The target is the bacterial septation protein SpoVG.

Target sequence: MIKILKYRAVNKPPLVGFLDIEIDAWNLEIRDLSMIQMDGKRWFNLPTRPYTNENGEKKYAPIVKFTEDAVKKRFLSAVGHAFDEYCRLHQ

Starting nanobody, numbered sequentially along the chain: QVQLQESGGGLVQAGGSLRLSCAASGSEIVFFAMGWYRQAPGKQRELVAVIVEESTYYADSVKGRFTISRDNAKNTVYLQMDSLRPEDTAVYYCNAIVIAKRVYEYWGQGTQVTVSS

In silico complex, binder last:
């Protein structure tokens, strides 16, 4: 089960805010997932860090990465459901 | 200390193309997001296209016609605008977000795009 531990609103479209979550089965917290919204559609991104590659290009690298896209999709869907529940409980 | 400077706006006939540029200056910064908004007279400012980290997002009204890209080495974002329509007429604003100790948001001064029929 995924729980939302903290939500930090930013509201600088398309960036809505950041989430800290807990994965109960592993007693694991993941912090700083971003929530993006555009045209009524919503996305969650796993946390990343900035870096500069050898060519001087400024990029972001994943901190947390699933090795299979189907697992990533199901995980982020579960984050979305947990966020909807969080919002319902904090009305 | 971050300044955004748009360029590339102008007058163009319907069906034509323009390329907007937005150069970030002032300091060496890694931008979380860079993108374009537009505001037509009497309307609210709306998001057109944005790069968040390594992903691109487009408003439905411009999908297939506009392409956003970024040159990370130059901290410059581009908006290629093809198949322009009169309803694309607006002031286009560059926007950038930096996440550090806190979230900083930056805006350019805007560049006018006018599409004649």
């Amino acid at each position: 089960m995924i729980k939302i531990l903290k939500y930090r609103a930013v509201n600088k479209p398309p960036l809505v805010g950041f989430l800290d979550i807990e994965i109960d089965a592993w007693n694991l917290e993941i912090r700083d997932l971003s929530m993006i919204q555009m045209d009524g559609k919503r996305w969650f991104n796993l946390p990343t860090r900035p870096y500069t590659n050898e060519n001087g290009e400024k990029k972001y690298a994943p901190i947390v990465k699933f090795t299979e896209d189907a697992v990533k999709k199901r995980f982020l869907s579960a984050v979305g459901h947990a966020f909807d529940e969080y919002c319902r409980l904090h009305q | 200390q971050v300044q955004l400077q748009e360029s590339g706006g102008g007058l163009v006939q319907a069906g034509g193309s323009l390329r907007l540029s937005c150069a970030a200056s002032g300091s060496e910064i890694v931008f979380f997001a860079m993108g374009w908004y537009r505001q037509a007279p009497g309307k609210q400012r709306e998001l057109v296209a944005v790069i968040v980290e390594e992903s691109t997002y487009y408003a439905d009204s411009v999908k297939g016609r506009f392409t956003i890209s970024r040159d990370n080495a130059k901290n410059t974002v581009y908006l290629q605008m093809d198949s322009l329509r009169p309803e694309d007429t607006a002031v286009y604003y560059c926007n950038a977000i930096v996440i550090a100790k806190r979230v900083y948001e930056y805006w350019g001064q805007g560049t006018q795009v006018t599409v004649s029929s």

All structures and effects on binding described here come from a prediction model, not from experiments.

The first mutant is K101R, in CDR3. The starting design, our initial baseline, has no reliable placement on the target, so K101 has no known partners. The modeled complex suggests that the substitution leaves binding about the same. Arginine keeps the positive charge, and the placement stays uncertain.

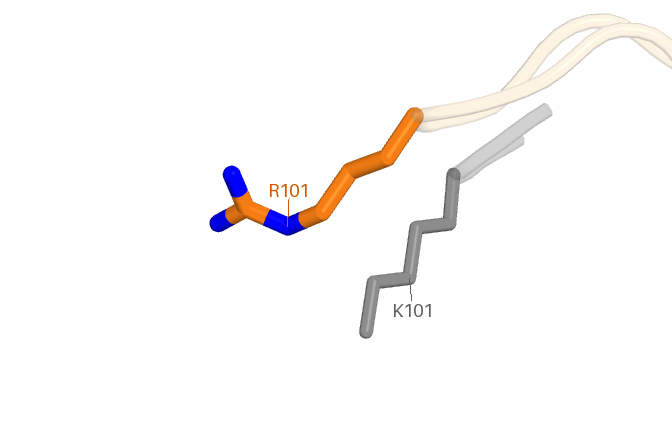
K101R, with no target residue near enough to draw; close-ups show the old side chain in gray, the new one in orange and target residues in blue. Only one of the repeated predictions is pictured each time, with dashes for its possible hydrogen bonds; the description keeps to bonds found in a majority of the models.

F32I replaces a CDR1 aromatic whose contacts are likewise unresolved. It lowers predicted affinity. The mutant also fails to settle on the target, so no contact explains the loss.

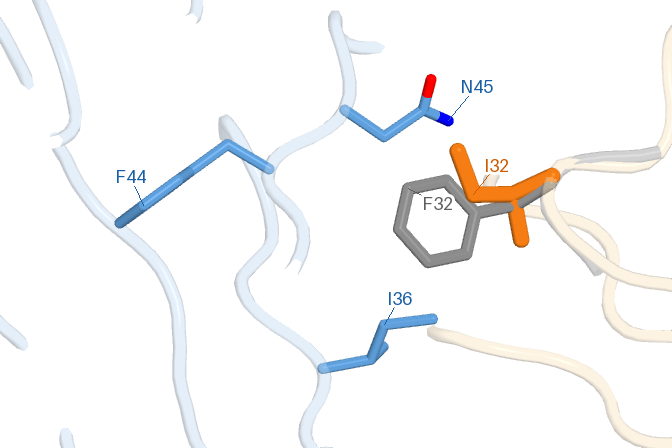
F32I with target I36, F44 and N45, the old binder laid onto the new pose.

V50L lengthens a CDR2 side chain with no assignable partners. In the model, this mutant underperforms the baseline. Leucine may fit less well than the compact valine, but there is no dependable complex to check.

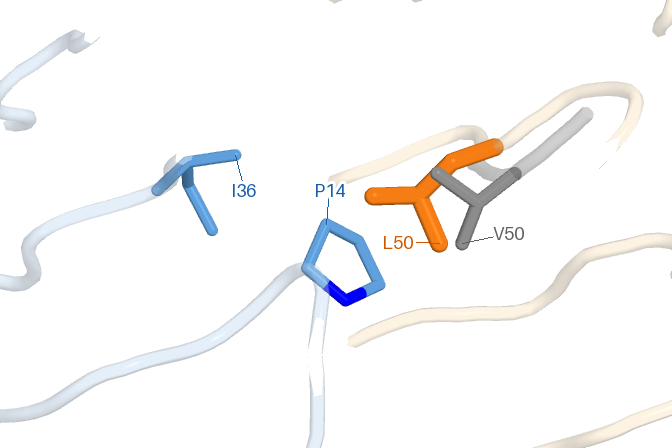
V50L with target P14 and I36.

F31W enlarges a CDR1 ring, again with no established contacts. Bearing this substitution, the binder is predicted to bind less strongly. Its position remains undefined, leaving the cause open.

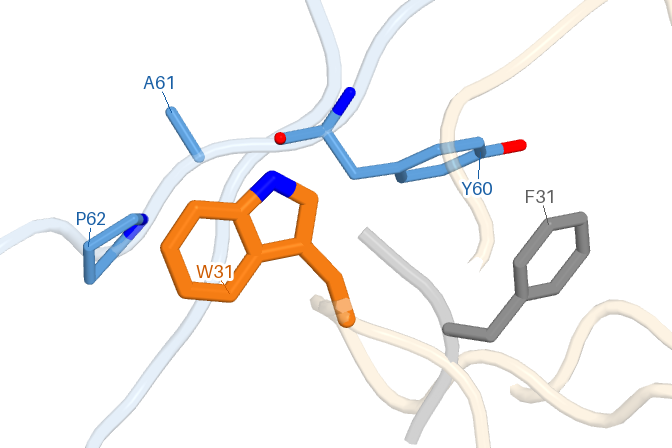
F31W with target Y60, A61 and P62, the old binder laid onto the new pose.

I97L moves the branch point of a CDR3 side chain whose partners are unknown. Predicted verdict: a large gain. The binder now docks convincingly, with L97 against target K12. Leucine branches farther from the backbone, which may let it lie better along the lysine's hydrocarbon stem. I97L becomes the baseline.

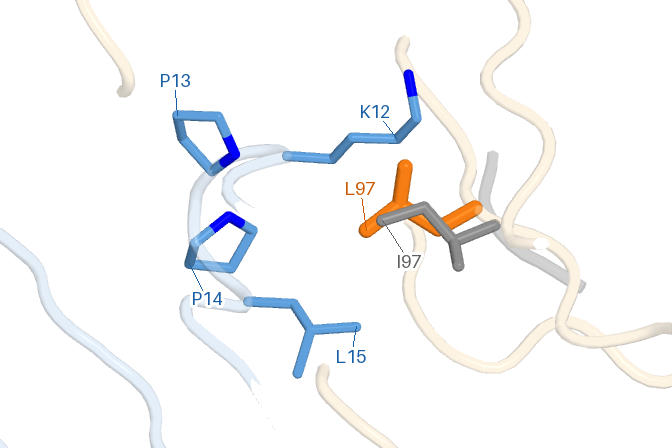
I97L with target K12, P13, P14 and L15.

V30G removes a CDR1 side chain that rests on target P50, K58 and Y60. The modeled complex suggests much looser binding. The mutant loses its defined placement, so this baseline seems to depend on the valine's contacts or its restraint of the loop.

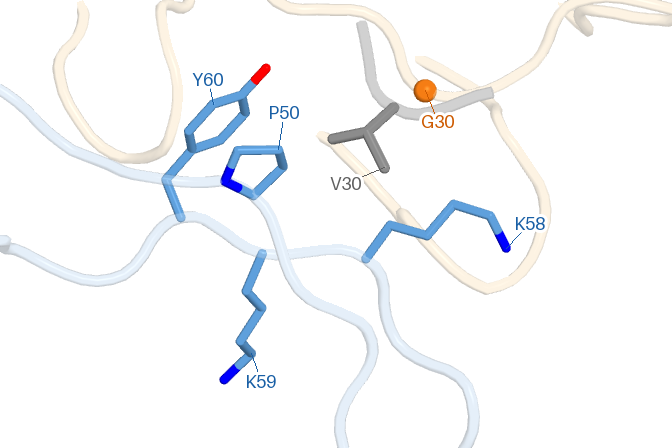
V30G with target P50, K58, K59 and Y60, the mutant laid onto the earlier design's pose.

S27P alters a CDR1 residue whose backbone hydrogen-bonds to target K58. Computed affinity falls. P27 makes no lasting contact, although binder E28 now leans on K58 and forms a salt bridge with it. Proline restricts the backbone and lacks an amide hydrogen, either of which could cost the original bond.

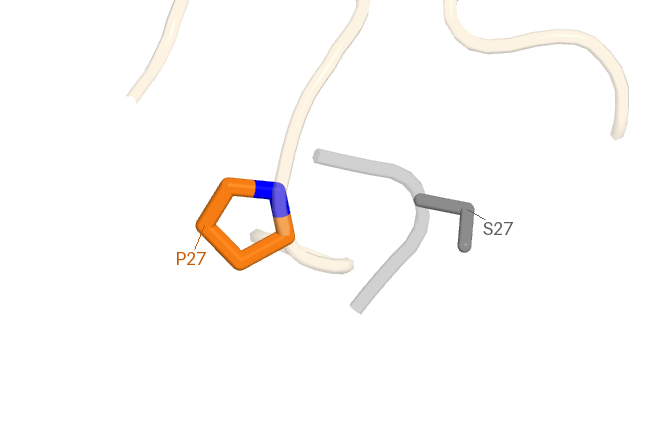
S27P, the old binder laid onto the new pose, with no target residue near enough to draw.

V103I adds a carbon to a CDR3 residue nestled against target V10, K12 and L15. The mutant is predicted to fall short of the baseline. I103 keeps V10 and K12 but loses L15, suggesting a poorer fit. A new backbone hydrogen bond from binder E28 to target K58 and a salt bridge from binder E105 to target K12 do not compensate.

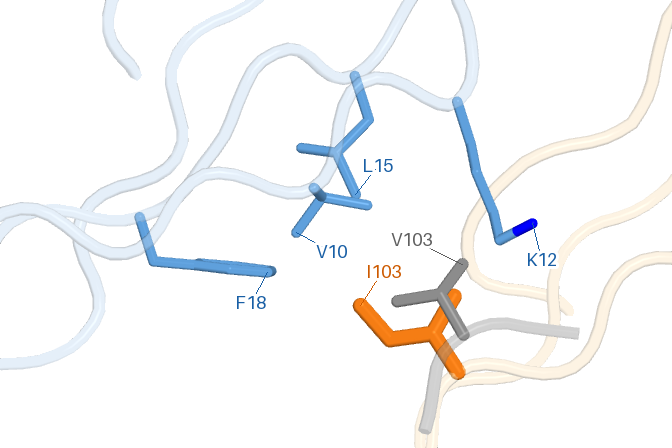
V103I with target V10, K12, L15 and F18.

V30Y puts a large aromatic where valine meets target P50, K58 and Y60. The binder is expected to hold the target less strongly. Y30 finds no stable partner and the binder shifts, probably because the ring cannot fit. Binder S27 and E28 make new contacts with target K58 and K59, respectively, but binder F32 leaves target L15 and binder E53 leaves target T48.

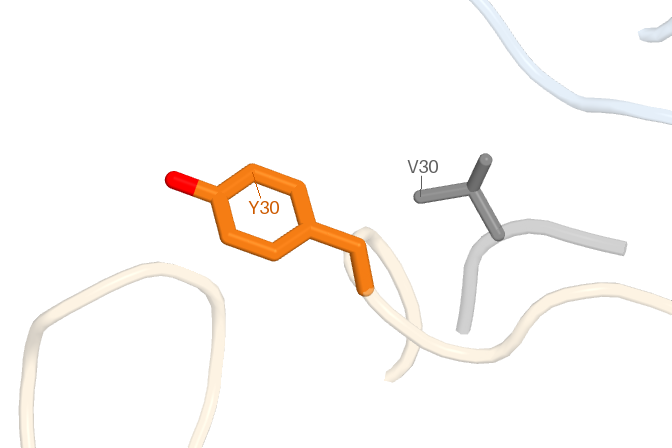
V30Y, the old binder laid onto the new pose, with no target residue near enough to draw.

E53L replaces a CDR2 glutamate that hydrogen-bonds to target T48 and lies against both T48 and Y60. Predicted verdict: a gain. L53 gives up the hydrogen bond, keeps both neighbors and adds target N45. In CDR1, V30 gains target K59 and a backbone hydrogen bond to target Y60, which F32 now also touches. Binder E54 loses its bond to the Y60 backbone, and binder N72 leaves target K58. Leucine probably covers this uncharged patch without the cost of burying a charge. The baseline is now E53L+I97L.

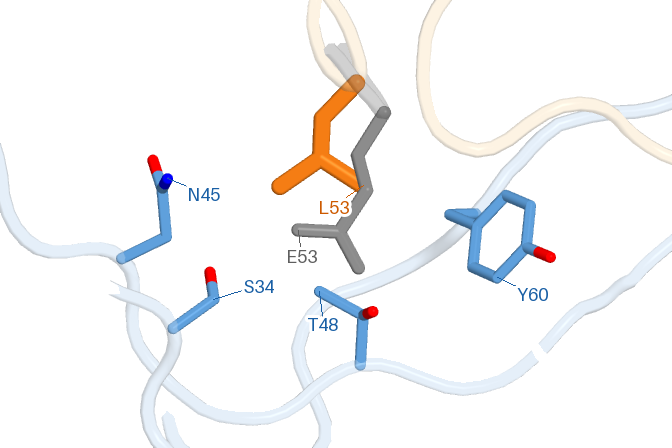
E53L with target S34, N45, T48 and Y60.

F31I changes a CDR1 residue that only grazes target Y60. The modeled complex suggests essentially unchanged binding. I31 brushes Y60 just as lightly, so the ring appears dispensable. The baseline keeps F31.

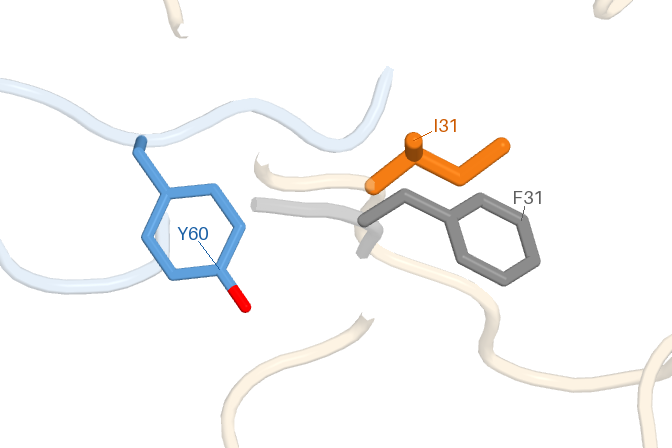
F31I with target Y60.

F31R brings a positive charge to that same glancing contact with target Y60. It reduces predicted affinity. R31 hydrogen-bonds to Y60 through its backbone, but the three CDR1 contacts that arrived with E53L disappear. With isoleucine tolerated and tryptophan unfavorable earlier, position 31 may matter mostly for how it shapes the loop.

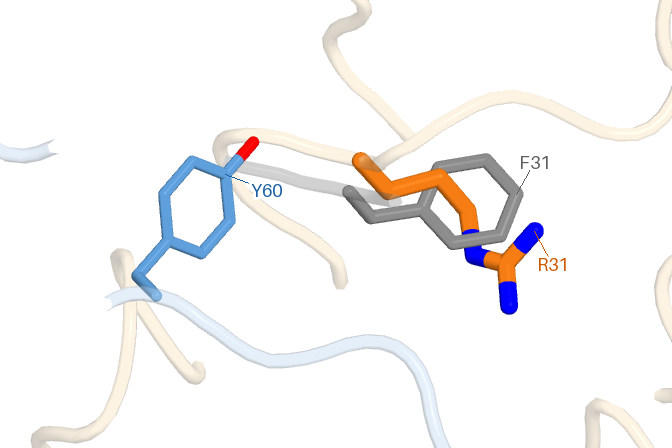
F31R with target Y60.

A33L enlarges a CDR1 residue at the very edge of contact with target P14. In the model, the mutant falls far behind the baseline. L33 does press against P14, and binder E105 gains a salt bridge to target K12. These contacts do not explain the loss, though crowding at the base of the loop might.

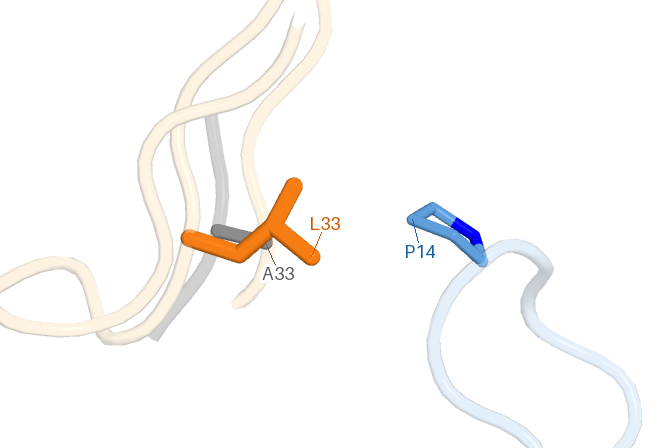
A33L with target P14.

F32L removes the CDR1 ring that sits against target L15, S34 and Y60. Bearing it, the binder is predicted to bind far less strongly. No reliable docking remains. Since isoleucine also did poorly, spanning these residues likely takes a broad, flat ring.

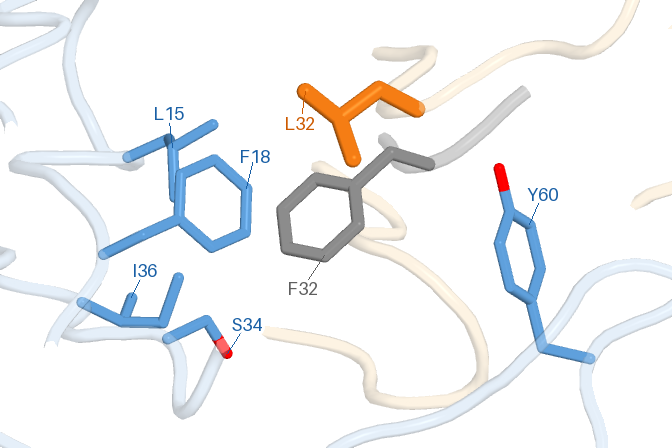
F32L with target L15, F18, S34, I36 and Y60.

L53W introduces an indole where the CDR2 leucine contacts target N45, T48 and Y60. Predicted verdict: a large loss. The binder's placement becomes uncertain, plausibly because tryptophan is too bulky for the site.

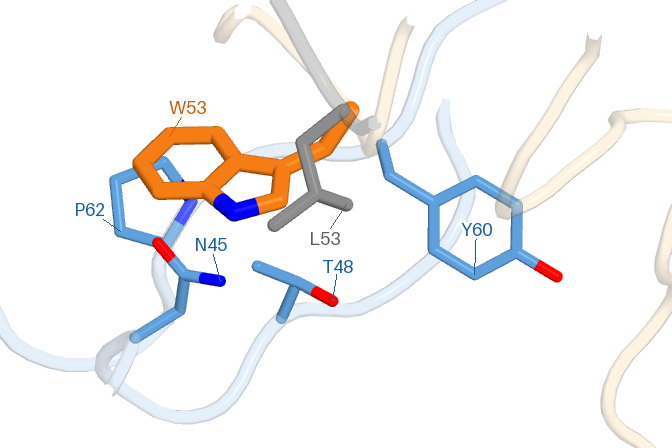
L53W with target N45, T48, Y60 and P62.

L97P replaces the CDR3 leucine lying along target K12. The modeled complex suggests far weaker binding. The mutant no longer settles in a defined position. Proline lacks leucine's reach and may also distort the start of CDR3.

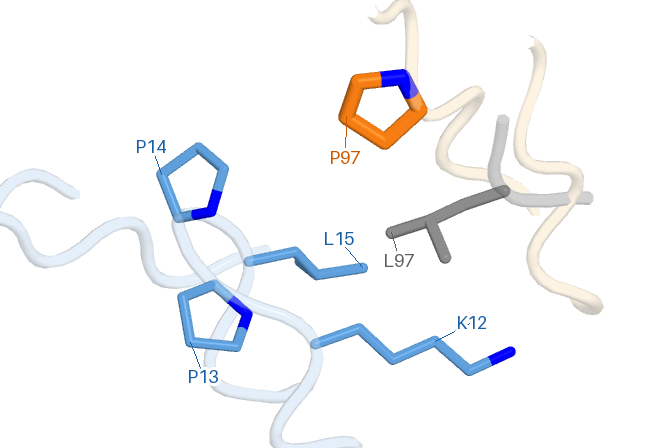
L97P with target K12, P13, P14 and L15.

L53K puts a charge in place of the leucine touching target N45, T48 and Y60. Computed affinity drops. Like the original glutamate, K53 hydrogen-bonds to T48 and touches T48 and Y60 but misses N45. Binder N72 gains a bond to the backbone of target K58, while the CDR1 contacts that came with leucine are lost again. The site seems to prefer a medium-sized nonpolar group to either charge.

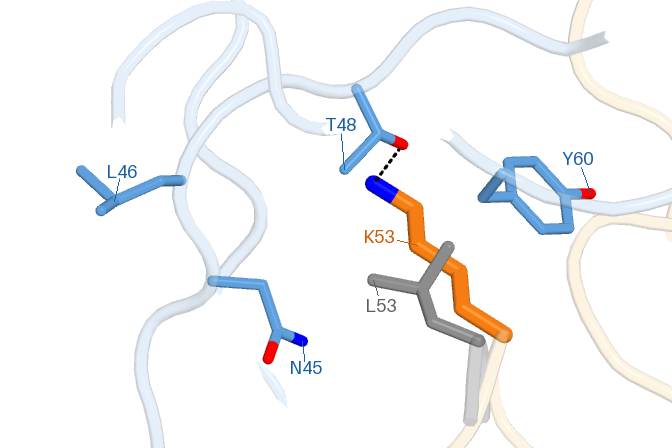
L53K with target N45, L46, T48 and Y60.

V30G is now made on the E53L+I97L baseline, where the valine contacts target P50, K58, K59 and Y60 and hydrogen-bonds to Y60 through its backbone. The mutant is predicted to outbind the baseline. G30 keeps that bond, binder I29 takes over target P50, binder S27 makes a backbone hydrogen bond to target K58, and framework D60 meets target D39. The same substitution was very damaging before E53L. With L53 present and the backbone bond to Y60 formed, the loop may be secure enough to profit from glycine's flexibility. V30G is kept.

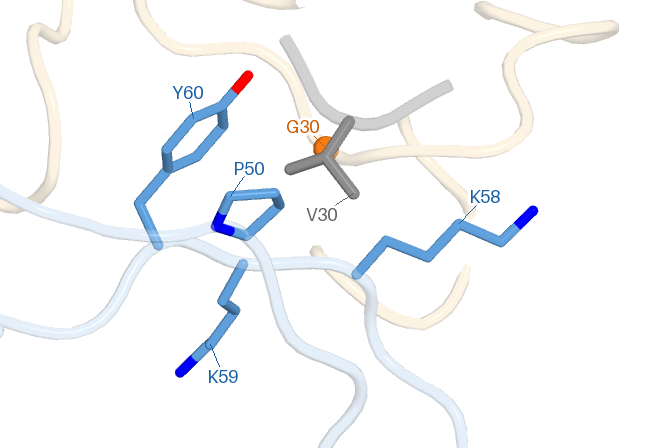
V30G with target P50, K58, K59 and Y60.

The best design is V30G+E53L+I97L, which has a confidently modeled interface and is predicted to bind far better than the start.

Final sequence: QVQLQESGGGLVQAGGSLRLSCAASGSEIGFFAMGWYRQAPGKQRELVAVIVLESTYYADSVKGRFTISRDNAKNTVYLQMDSLRPEDTAVYYCNALVIAKRVYEYWGQGTQVTVSS

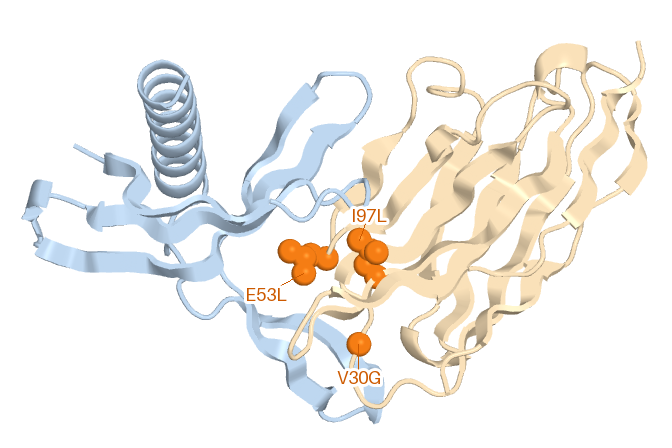
The final complex, with the target in pale blue, the binder in pale orange and the side chains that differ from the start as orange spheres.

The predictions favor a binder that covers two areas of SpoVG with closely fitted nonpolar side chains. At target V10, K12, L15 and F18, CDR3 does best with leucine at 97 and valine at 103. Around target Y60, the preference is for phenylalanine at binder position 32, reaching to L15, and leucine at 53, reaching to N45 and T48. Backbone hydrogen bonds from binder S27 to target K58, and from binder G30 and I99 to target Y60, add to these contacts. Glycine at 30 is favored only once L53 is present.

Binder L47 and V50 also cover target P14, while binder V52 and Y57 cover target I36; of these, only V50 was varied. Binder D60 and K63 sit near like charges on target D39 and K41, with untested consequences.

The predictions argue against extra bulk at binder positions 30, 33, 50 and 103, tryptophan or arginine at 31, tryptophan or a charge at 53, proline at 27 or 97, and loss of the ring at 32. They also disfavor trading well-fitted contacts for an added salt bridge or hydrogen bond.